User: How does this 63-residue minibinder sit on its target, a DUF6593 domain-containing protein from Sistotremastrum?

Target: MSTITPTCLIFLEDNPSNTLIYIDSELVAGSNPLYTVKTYFSDKQVTTVVEKDGTGQIASLEWRESTSDVVHLPPLEAVSLRDWMKPSLIPFNRSVSFVDHHERKYNWKGNGPGEQLSLWTKEVTDGPIARYEPSHRWQPGKKAQLRLAPRATEIQDLVVVSFLFLEKHRRTNENSHLTRTAARGAAGAGLL

Starting binder: MSEAEELARRRKLWRILYRAVKKYVKENPDEEAVIAFASEVFNGNGFGLTDDEIKQVIANIRE

This is the structural model for those sequences.
Amino acid sequence: MSTITPTCLIFLEDNPSNTLIYIDSELVAGSNPLYTVKTYFSDKQVTTVVEKDGTGQIASLEWRESTSDVVHLPPLEAVSLRDWMKPSLIPFNRSVSFVDHHERKYNWKGNGPGEQLSLWTKEVTDGPIARYEPSHRWQPGKKAQLRLAPRATEIQDLVVVSFLFLEKHRRTNENSHLTRTAARGAAGAGLL
Amino acid sequence: MSEAEELARRRKLWRILYRAVKKYVKENPDEEAVIAFASEVFNGNGFGLTDDEIKQVIANIRE
Repeated sequence: MSTITPTCLIFLEDNPSNTLIYIDSELVAGSNPLYTVKTYFSDKQVTTVVEKDGTGQIASLEWRESTSDVVHLPPLEAVSLRDWMKPSLIPFNRSVSFVDHHERKYNWKGNGPGEQLSLWTKEVTDGPIARYEPSHRWQPGKKAQLRLAPRATEIQDLVVVSFLFLEKHRRTNENSHLTRTAARGAAGAGLL
Repeated sequence: MSEAEELARRRKLWRILYRAVKKYVKENPDEEAVIAFASEVFNGNGFGLTDDEIKQVIANIRE
């Protein structure tokens, strides 16, 4: 049995709130991005919009406050990030899960500080069906990428959208944790 | 205080902070200074913006 090459989605920028995403096989010739991710900032509202080449807008995220962010997945009714990506009932387990249109369950693991997200299902037991590989300064020619097993490509748009919104949340939470630690330290030193 | 009321308060805080950052960015051409100011203002109030998101806010304001 030959090994099937995973689909690699290349992120032009390692930034889930503003990037262009290409299929690896199409990156070379100045091809159109498969997904465009852009965030619009104003004093009233911040919105991240995900567009797919040939389709238009497939999702948006209204920034509210971490897991209170509002997810739009037309034609479905808007839902909070917390309600769409349900936390684990297991204590100290940061994984979250969502369902596809057929109510099949998917679990994002690696949702903590310094970790890398990977997507799992119960029927595929020997590894994740998707994983994120960030970019690194010491490897400037290697772009961040989301590697998809064939099972993940069955719901590729949902994998991409769920990744973007969860990774944005993971980074926001990670950064808020560091800020609170620094502020506590400063308060203890009498600087505030 | 309900969760909805707390979210509304946080949105008002965002509006106030965003307008302060926008004014500072428009008055100061020094990129390092505006990044530091925006980071301190937003993240000192618990919004948790990444360095890239801070740069995006600044770029958006200058356009």

Reply: Its first helix lays Trp14, Arg15, Tyr18 and Arg19 along the target's Phe41 to Val46 stretch, while Arg10 pairs with target Glu65. In a binder loop, Leu49 meets target Trp63 and Asn175, and Thr50 meets target Arg171. The third helix covers target Asn15, Ser17, Asn18 and Phe41. Every structure and effect described here is computed, not measured.

User: Would leucine in place of Ala20, with alanine in place of Val57, hurt the binder's predicted grip?

Reply: Yes, it is predicted to weaken binding. Position 20, in the first helix, has no lasting target contact with either side chain, and position 57, in the third, touches target Phe41 either way. The contacts don't explain the loss, and neither substitution can be blamed alone.

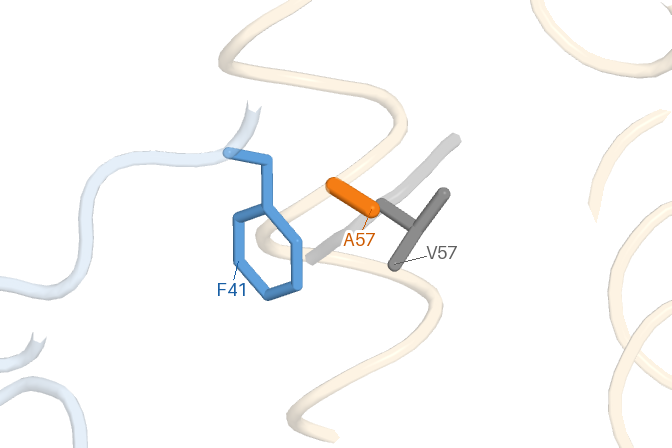
Alanine in place of Val57 beside target Phe41, with the old side chain gray, the new one orange and the target blue. Dashes in these pictures mark polar contacts in a single prediction; the text goes by what most predictions agree on, which may be fewer bonds.

User: Say we put asparagine in place of Gln56. Gain, loss or no real change?

Reply: A predicted gain, so this becomes the parent sequence, on which later steps build. This third-helix residue gives up a hydrogen bond to target Asn15 but still rests against Asn18 and Phe41, where the shorter amide may fit more easily. Binder Glu63 also picks up a salt bridge to target Lys38.

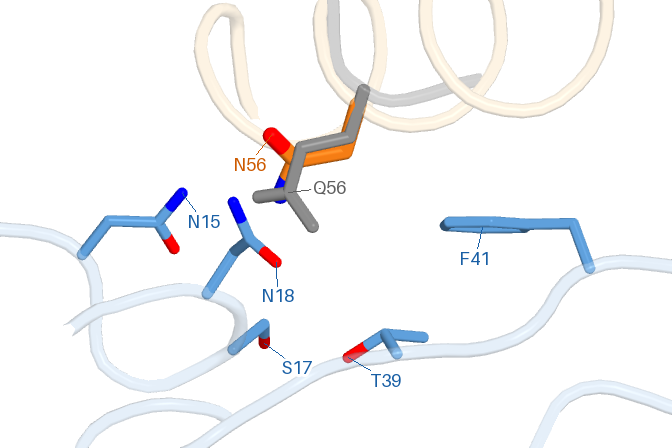
Asparagine in place of Gln56, near target Asn15, Asn18 and Phe41.

User: With tyrosine in place of Arg15, should it bind less or more avidly than the parent sequence?

Reply: Far less avidly, by prediction. Arg15 lies against target Asp43, and the variant cannot be placed on the target reliably. A flexible, positive side chain probably suits that acidic loop better than a neutral ring.

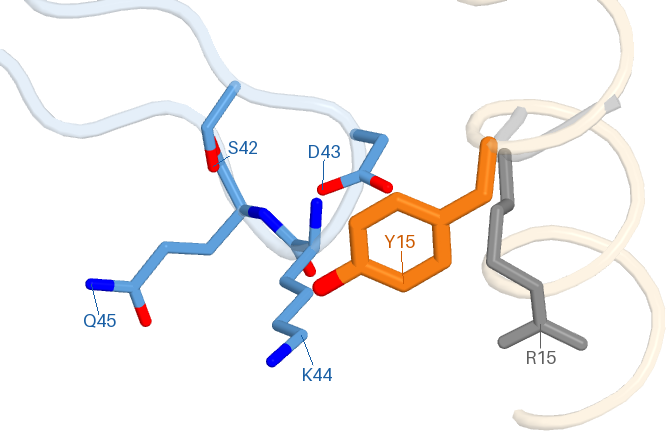
Tyrosine in place of Arg15, overlaid on the earlier pose near target Asp43 and Lys44.

User: What would you expect from lysine in place of Tyr18?

Reply: Much weaker predicted binding. The tyrosine spans target Phe41, Ser42 and Asp43, and with lysine no dependable arrangement emerges. Despite the nearby aspartate, this spot seems to need a broad ring more than a positive charge.

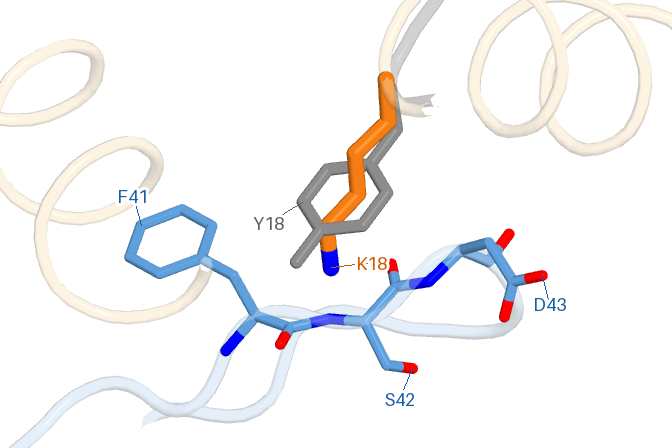
Lysine in place of Tyr18, overlaid on the earlier pose near target Phe41, Ser42 and Asp43.

User: Would phenylalanine in place of Glu63 hurt the modelled grip?

Reply: Yes, modelled binding falls sharply. The binder's last residue pairs with target Lys38 in the parent sequence. Phenylalanine cannot form that salt bridge, and the binder's placement becomes uncertain, though this alone doesn't show whether the lost charge or the added ring matters.

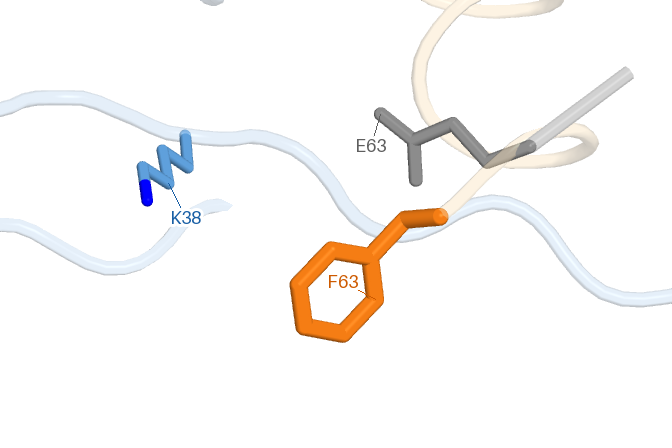
Phenylalanine in place of Glu63, with target Lys38.

User: Say we use glutamine in place of Glu63. Gain, loss or no real change?

Reply: No real change is predicted, and the parent sequence keeps glutamate. Glutamine makes no lasting target contact, and binder Asn60 loses its hydrogen bond to the backbone of target Phe41. The salt bridge therefore looks dispensable, suggesting that phenylalanine's trouble is its bulk or hydrophobicity.

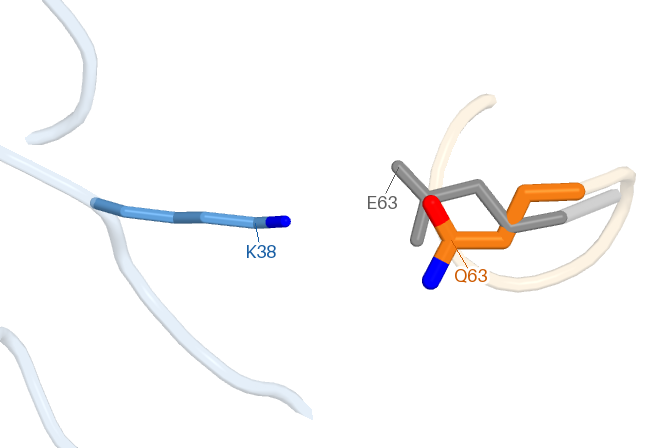
Glutamine in place of Glu63, with target Lys38.

User: With asparagine in place of Arg10 and tryptophan in place of Glu53, should it bind less or more avidly?

Reply: Far less avidly, in the prediction. Arg10 forms a salt bridge with target Glu65, and Glu53, in the third helix, leans on target Trp63. The variant has no trustworthy placement. Lost charge pairing, crowding by the large indole, or both could be responsible.

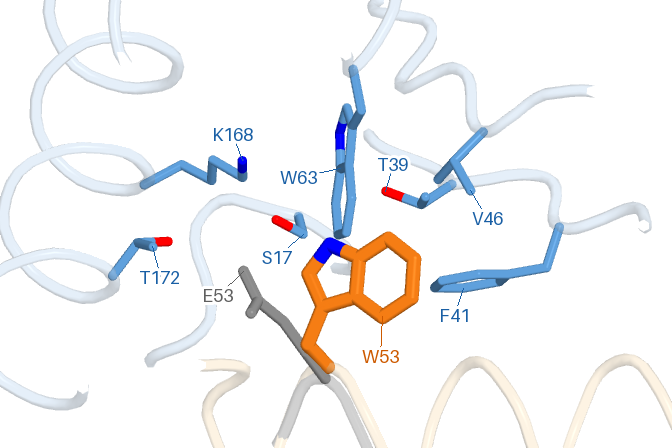
Tryptophan in place of Glu53, overlaid on the earlier pose near target Ser17, Phe41 and Trp63.

User: What should leucine in place of Arg10, with tyrosine in place of Phe47, do?

Reply: They are expected to weaken binding greatly. Leucine only grazes target Glu65, without the salt bridge. In the binder's loop, Phe47 brushes target Thr172, and tyrosine adds just a faint touch on Ser176. The binder shifts, and its Glu63 parts from target Lys38. Losing Arg10 is a plausible cause, but it isn't isolated.

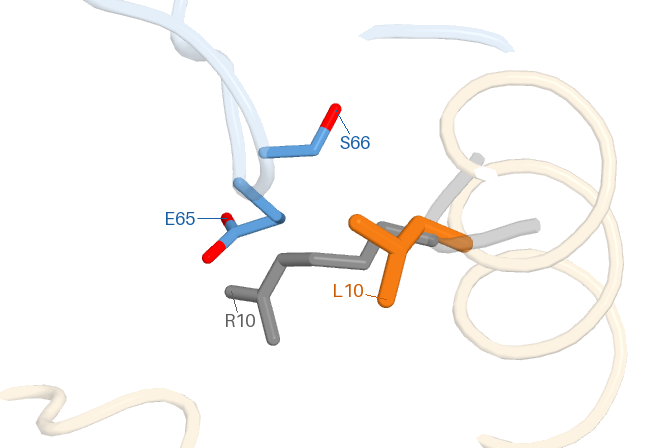
Leucine in place of Arg10, near target Glu65 and Ser66.

User: Would isoleucine in place of Thr50 hurt the predicted grip?

Reply: Yes, the predicted loss is large. Both side chains sit against target Arg171, so the contacts offer no explanation. Threonine's smaller size or its hydroxyl may suit this loop leading into the third helix.

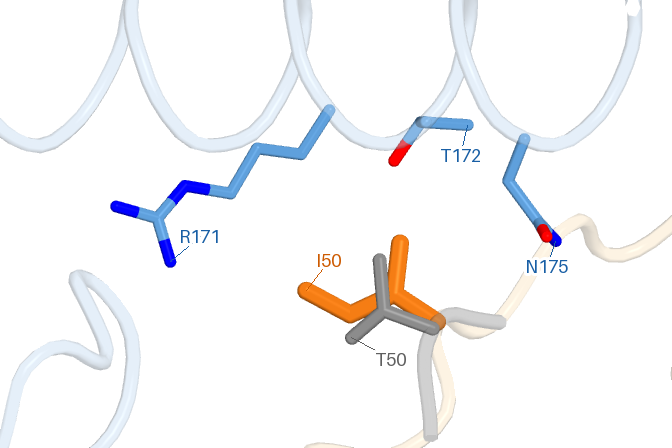
Isoleucine in place of Thr50, near target Arg171, Thr172 and Asn175.

User: Say we put glutamate in place of Arg11. Gain, loss or neither?

Reply: A large computed loss. Arg11, in the first helix, forms a salt bridge with target Glu62 while lying near the like-charged target Arg64. With glutamate, the binder finds no reliable position. Repulsion from Glu62 and the other nearby acids may outweigh any attraction to Arg64.

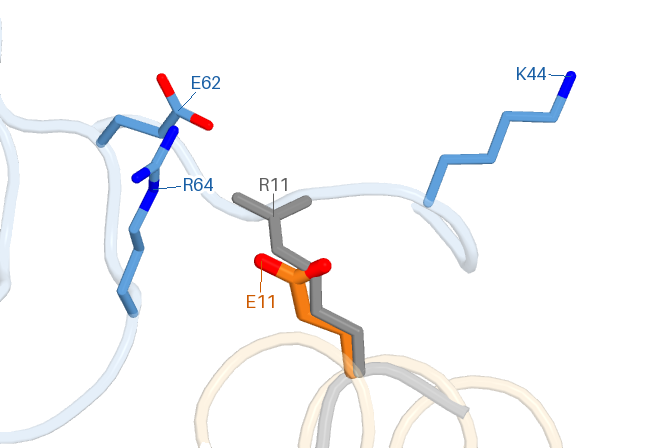
Glutamate in place of Arg11, overlaid on the earlier pose near target Lys44, Glu62 and Arg64.

User: With isoleucine in place of Leu49 and tyrosine in place of Glu53, should it bind less or more avidly?

Reply: Far less avidly, as modelled. Both original residues touch target Trp63, and the Leu49 backbone hydrogen-bonds to target Asn175. How the variant sits is unclear. Isoleucine's branching could disturb the loop, or a ring at 53 could crowd the site, but this step cannot separate the two.

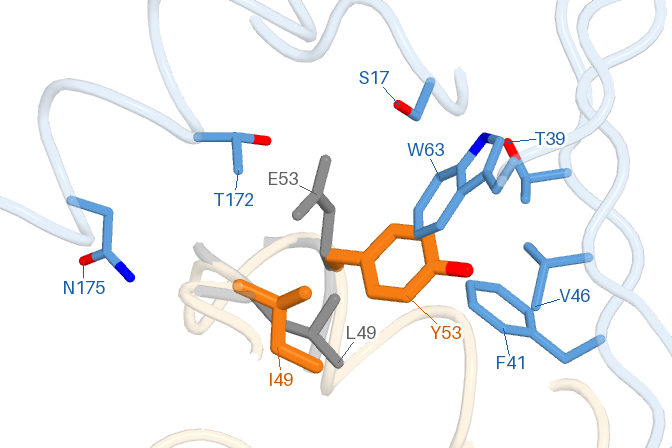
Isoleucine in place of Leu49 and tyrosine in place of Glu53, overlaid on the earlier pose near target Phe41, Trp63 and Asn175.

User: What would you expect from phenylalanine in place of Tyr18, with aspartate in place of Glu53?

Reply: Stronger predicted binding, and both enter the parent sequence. Phenylalanine keeps the contacts with target Phe41, Ser42 and Asp43, so the hydroxyl seems unnecessary. Where glutamate leans on target Trp63, the shorter aspartate only skims it, along with Asn15, Ser17 and Phe41. Binder Phe47 now reaches target Glu65, and binder Asn56 hydrogen-bonds to target Asn18. The interface may settle better, though neither substitution earns the credit alone.

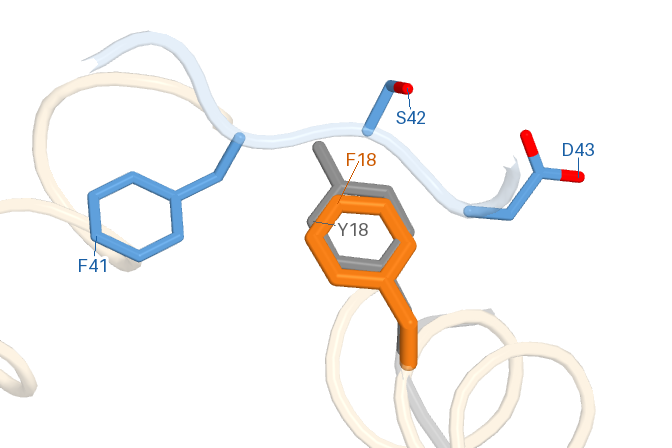
Phenylalanine in place of Tyr18, near target Phe41, Ser42 and Asp43.

User: Would proline in place of Leu7, with isoleucine in place of Arg10, hurt the modelled grip?

Reply: Yes, modelled binding weakens. Leu7 lightly touches target Arg64 and Ser68, whereas proline meets Ser66. Isoleucine stays against target Glu65 but cannot pair with its charge. The binder shifts, bringing its Glu3 to target Ser80 and its Glu6 to target Arg64 and the Glu65 backbone, while its Arg11 leaves Arg64. These changes apparently don't offset the missing salt bridge or proline's possible strain on the helix.

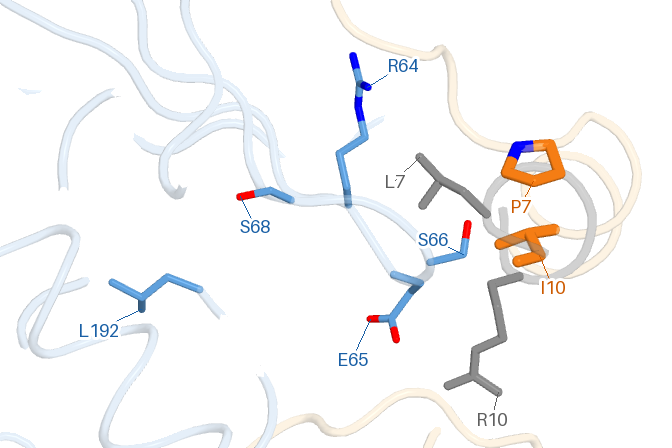
Proline in place of Leu7 and isoleucine in place of Arg10, near target Arg64, Glu65 and Ser66.

User: Say we put alanine in place of Val57 on its own. Gain, loss or no real change?

Reply: A predicted gain, carried into the parent sequence. Both residues touch target Phe41, so the contacts don't reveal why, though a smaller side chain may let the helix settle around that ring. The first step's loss could reflect Leu20, or the different residues then at 18, 53 and 56.

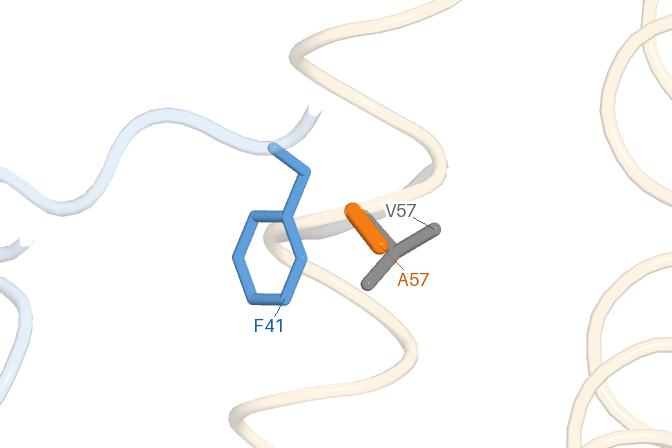
Alanine in place of Val57, beside target Phe41.

User: With phenylalanine in place of Trp14, should it bind less or more avidly?

Reply: Far less avidly, by prediction. Tryptophan covers target Phe41, Asp43 and Val46 and hydrogen-bonds to the Ser42 backbone. Phenylalanine keeps only Val46, although binder Leu7 gains contact with target Glu65. The site probably needs the indole's breadth, its hydrogen-bonding NH, or both.

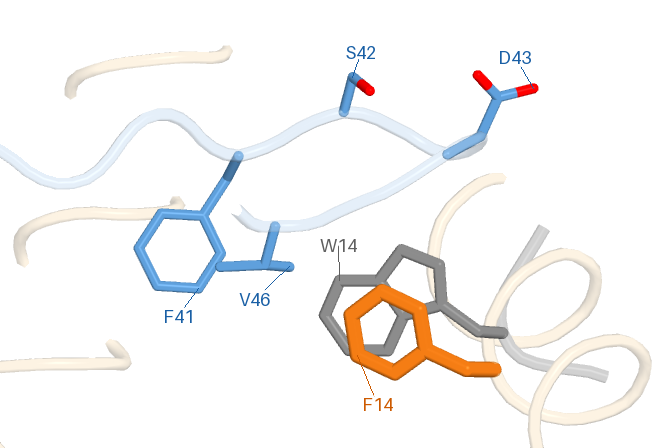
Phenylalanine in place of Trp14, near target Phe41, Ser42, Asp43 and Val46.

User: What should glutamine in place of Asn56 do?

Reply: It is expected to weaken binding greatly. Asparagine here rests on target Asn18 and Phe41 and hydrogen-bonds to the Thr39 backbone. Glutamine keeps Phe41 but bonds to Asn18 instead. Asparagine comes out ahead in both backgrounds, which suggests that its shorter reach fits this site.

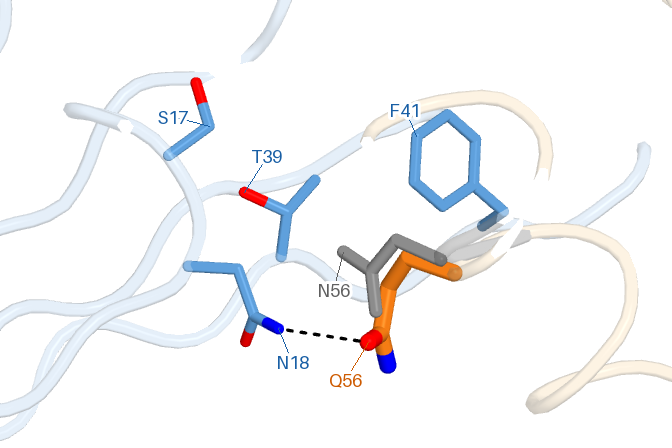
Glutamine in place of Asn56, near target Asn18, Thr39 and Phe41.

User: Which design comes out best, and what does this target want?

Reply: The best carries Phe18, Asp53, Asn56 and Ala57. It is predicted to bind far better than the start, with a confidently modelled interface.

Final binder: MSEAEELARRRKLWRILFRAVKKYVKENPDEEAVIAFASEVFNGNGFGLTDDDIKNAIANIRE

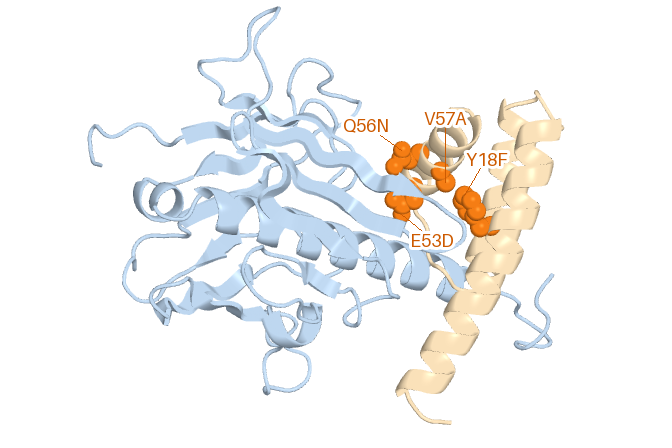
The whole final complex, with the target pale blue, the binder pale orange and side chains that differ from the start as orange spheres.

The predictions favor enclosing target Phe41 and the adjoining loop with two helices. The first supplies tryptophan at 14 and an aromatic ring at 18, with arginines at 15 and 19 facing target Asp43. Arginines at 10 and 11 face the target's Glu62 to Glu65 stretch, although Arg10 is only ever replaced alongside another residue.

On the third helix, they favor short side chains: asparagine at 56, alanine at 57 and, in company with Phe18, aspartate at 53, while Asn60 bonds to the target's Phe41 backbone. The binder's loop keeps Leu49 on target Trp63 and Thr50 on target Arg171.

They argue against tyrosine at 15, lysine at 18, a smaller ring at 14, reversed charge at 11, glutamine at 56, isoleucine at 50 and phenylalanine at 63. Large rings at 53 and proline at 7 also look best avoided, though that evidence comes only from paired substitutions.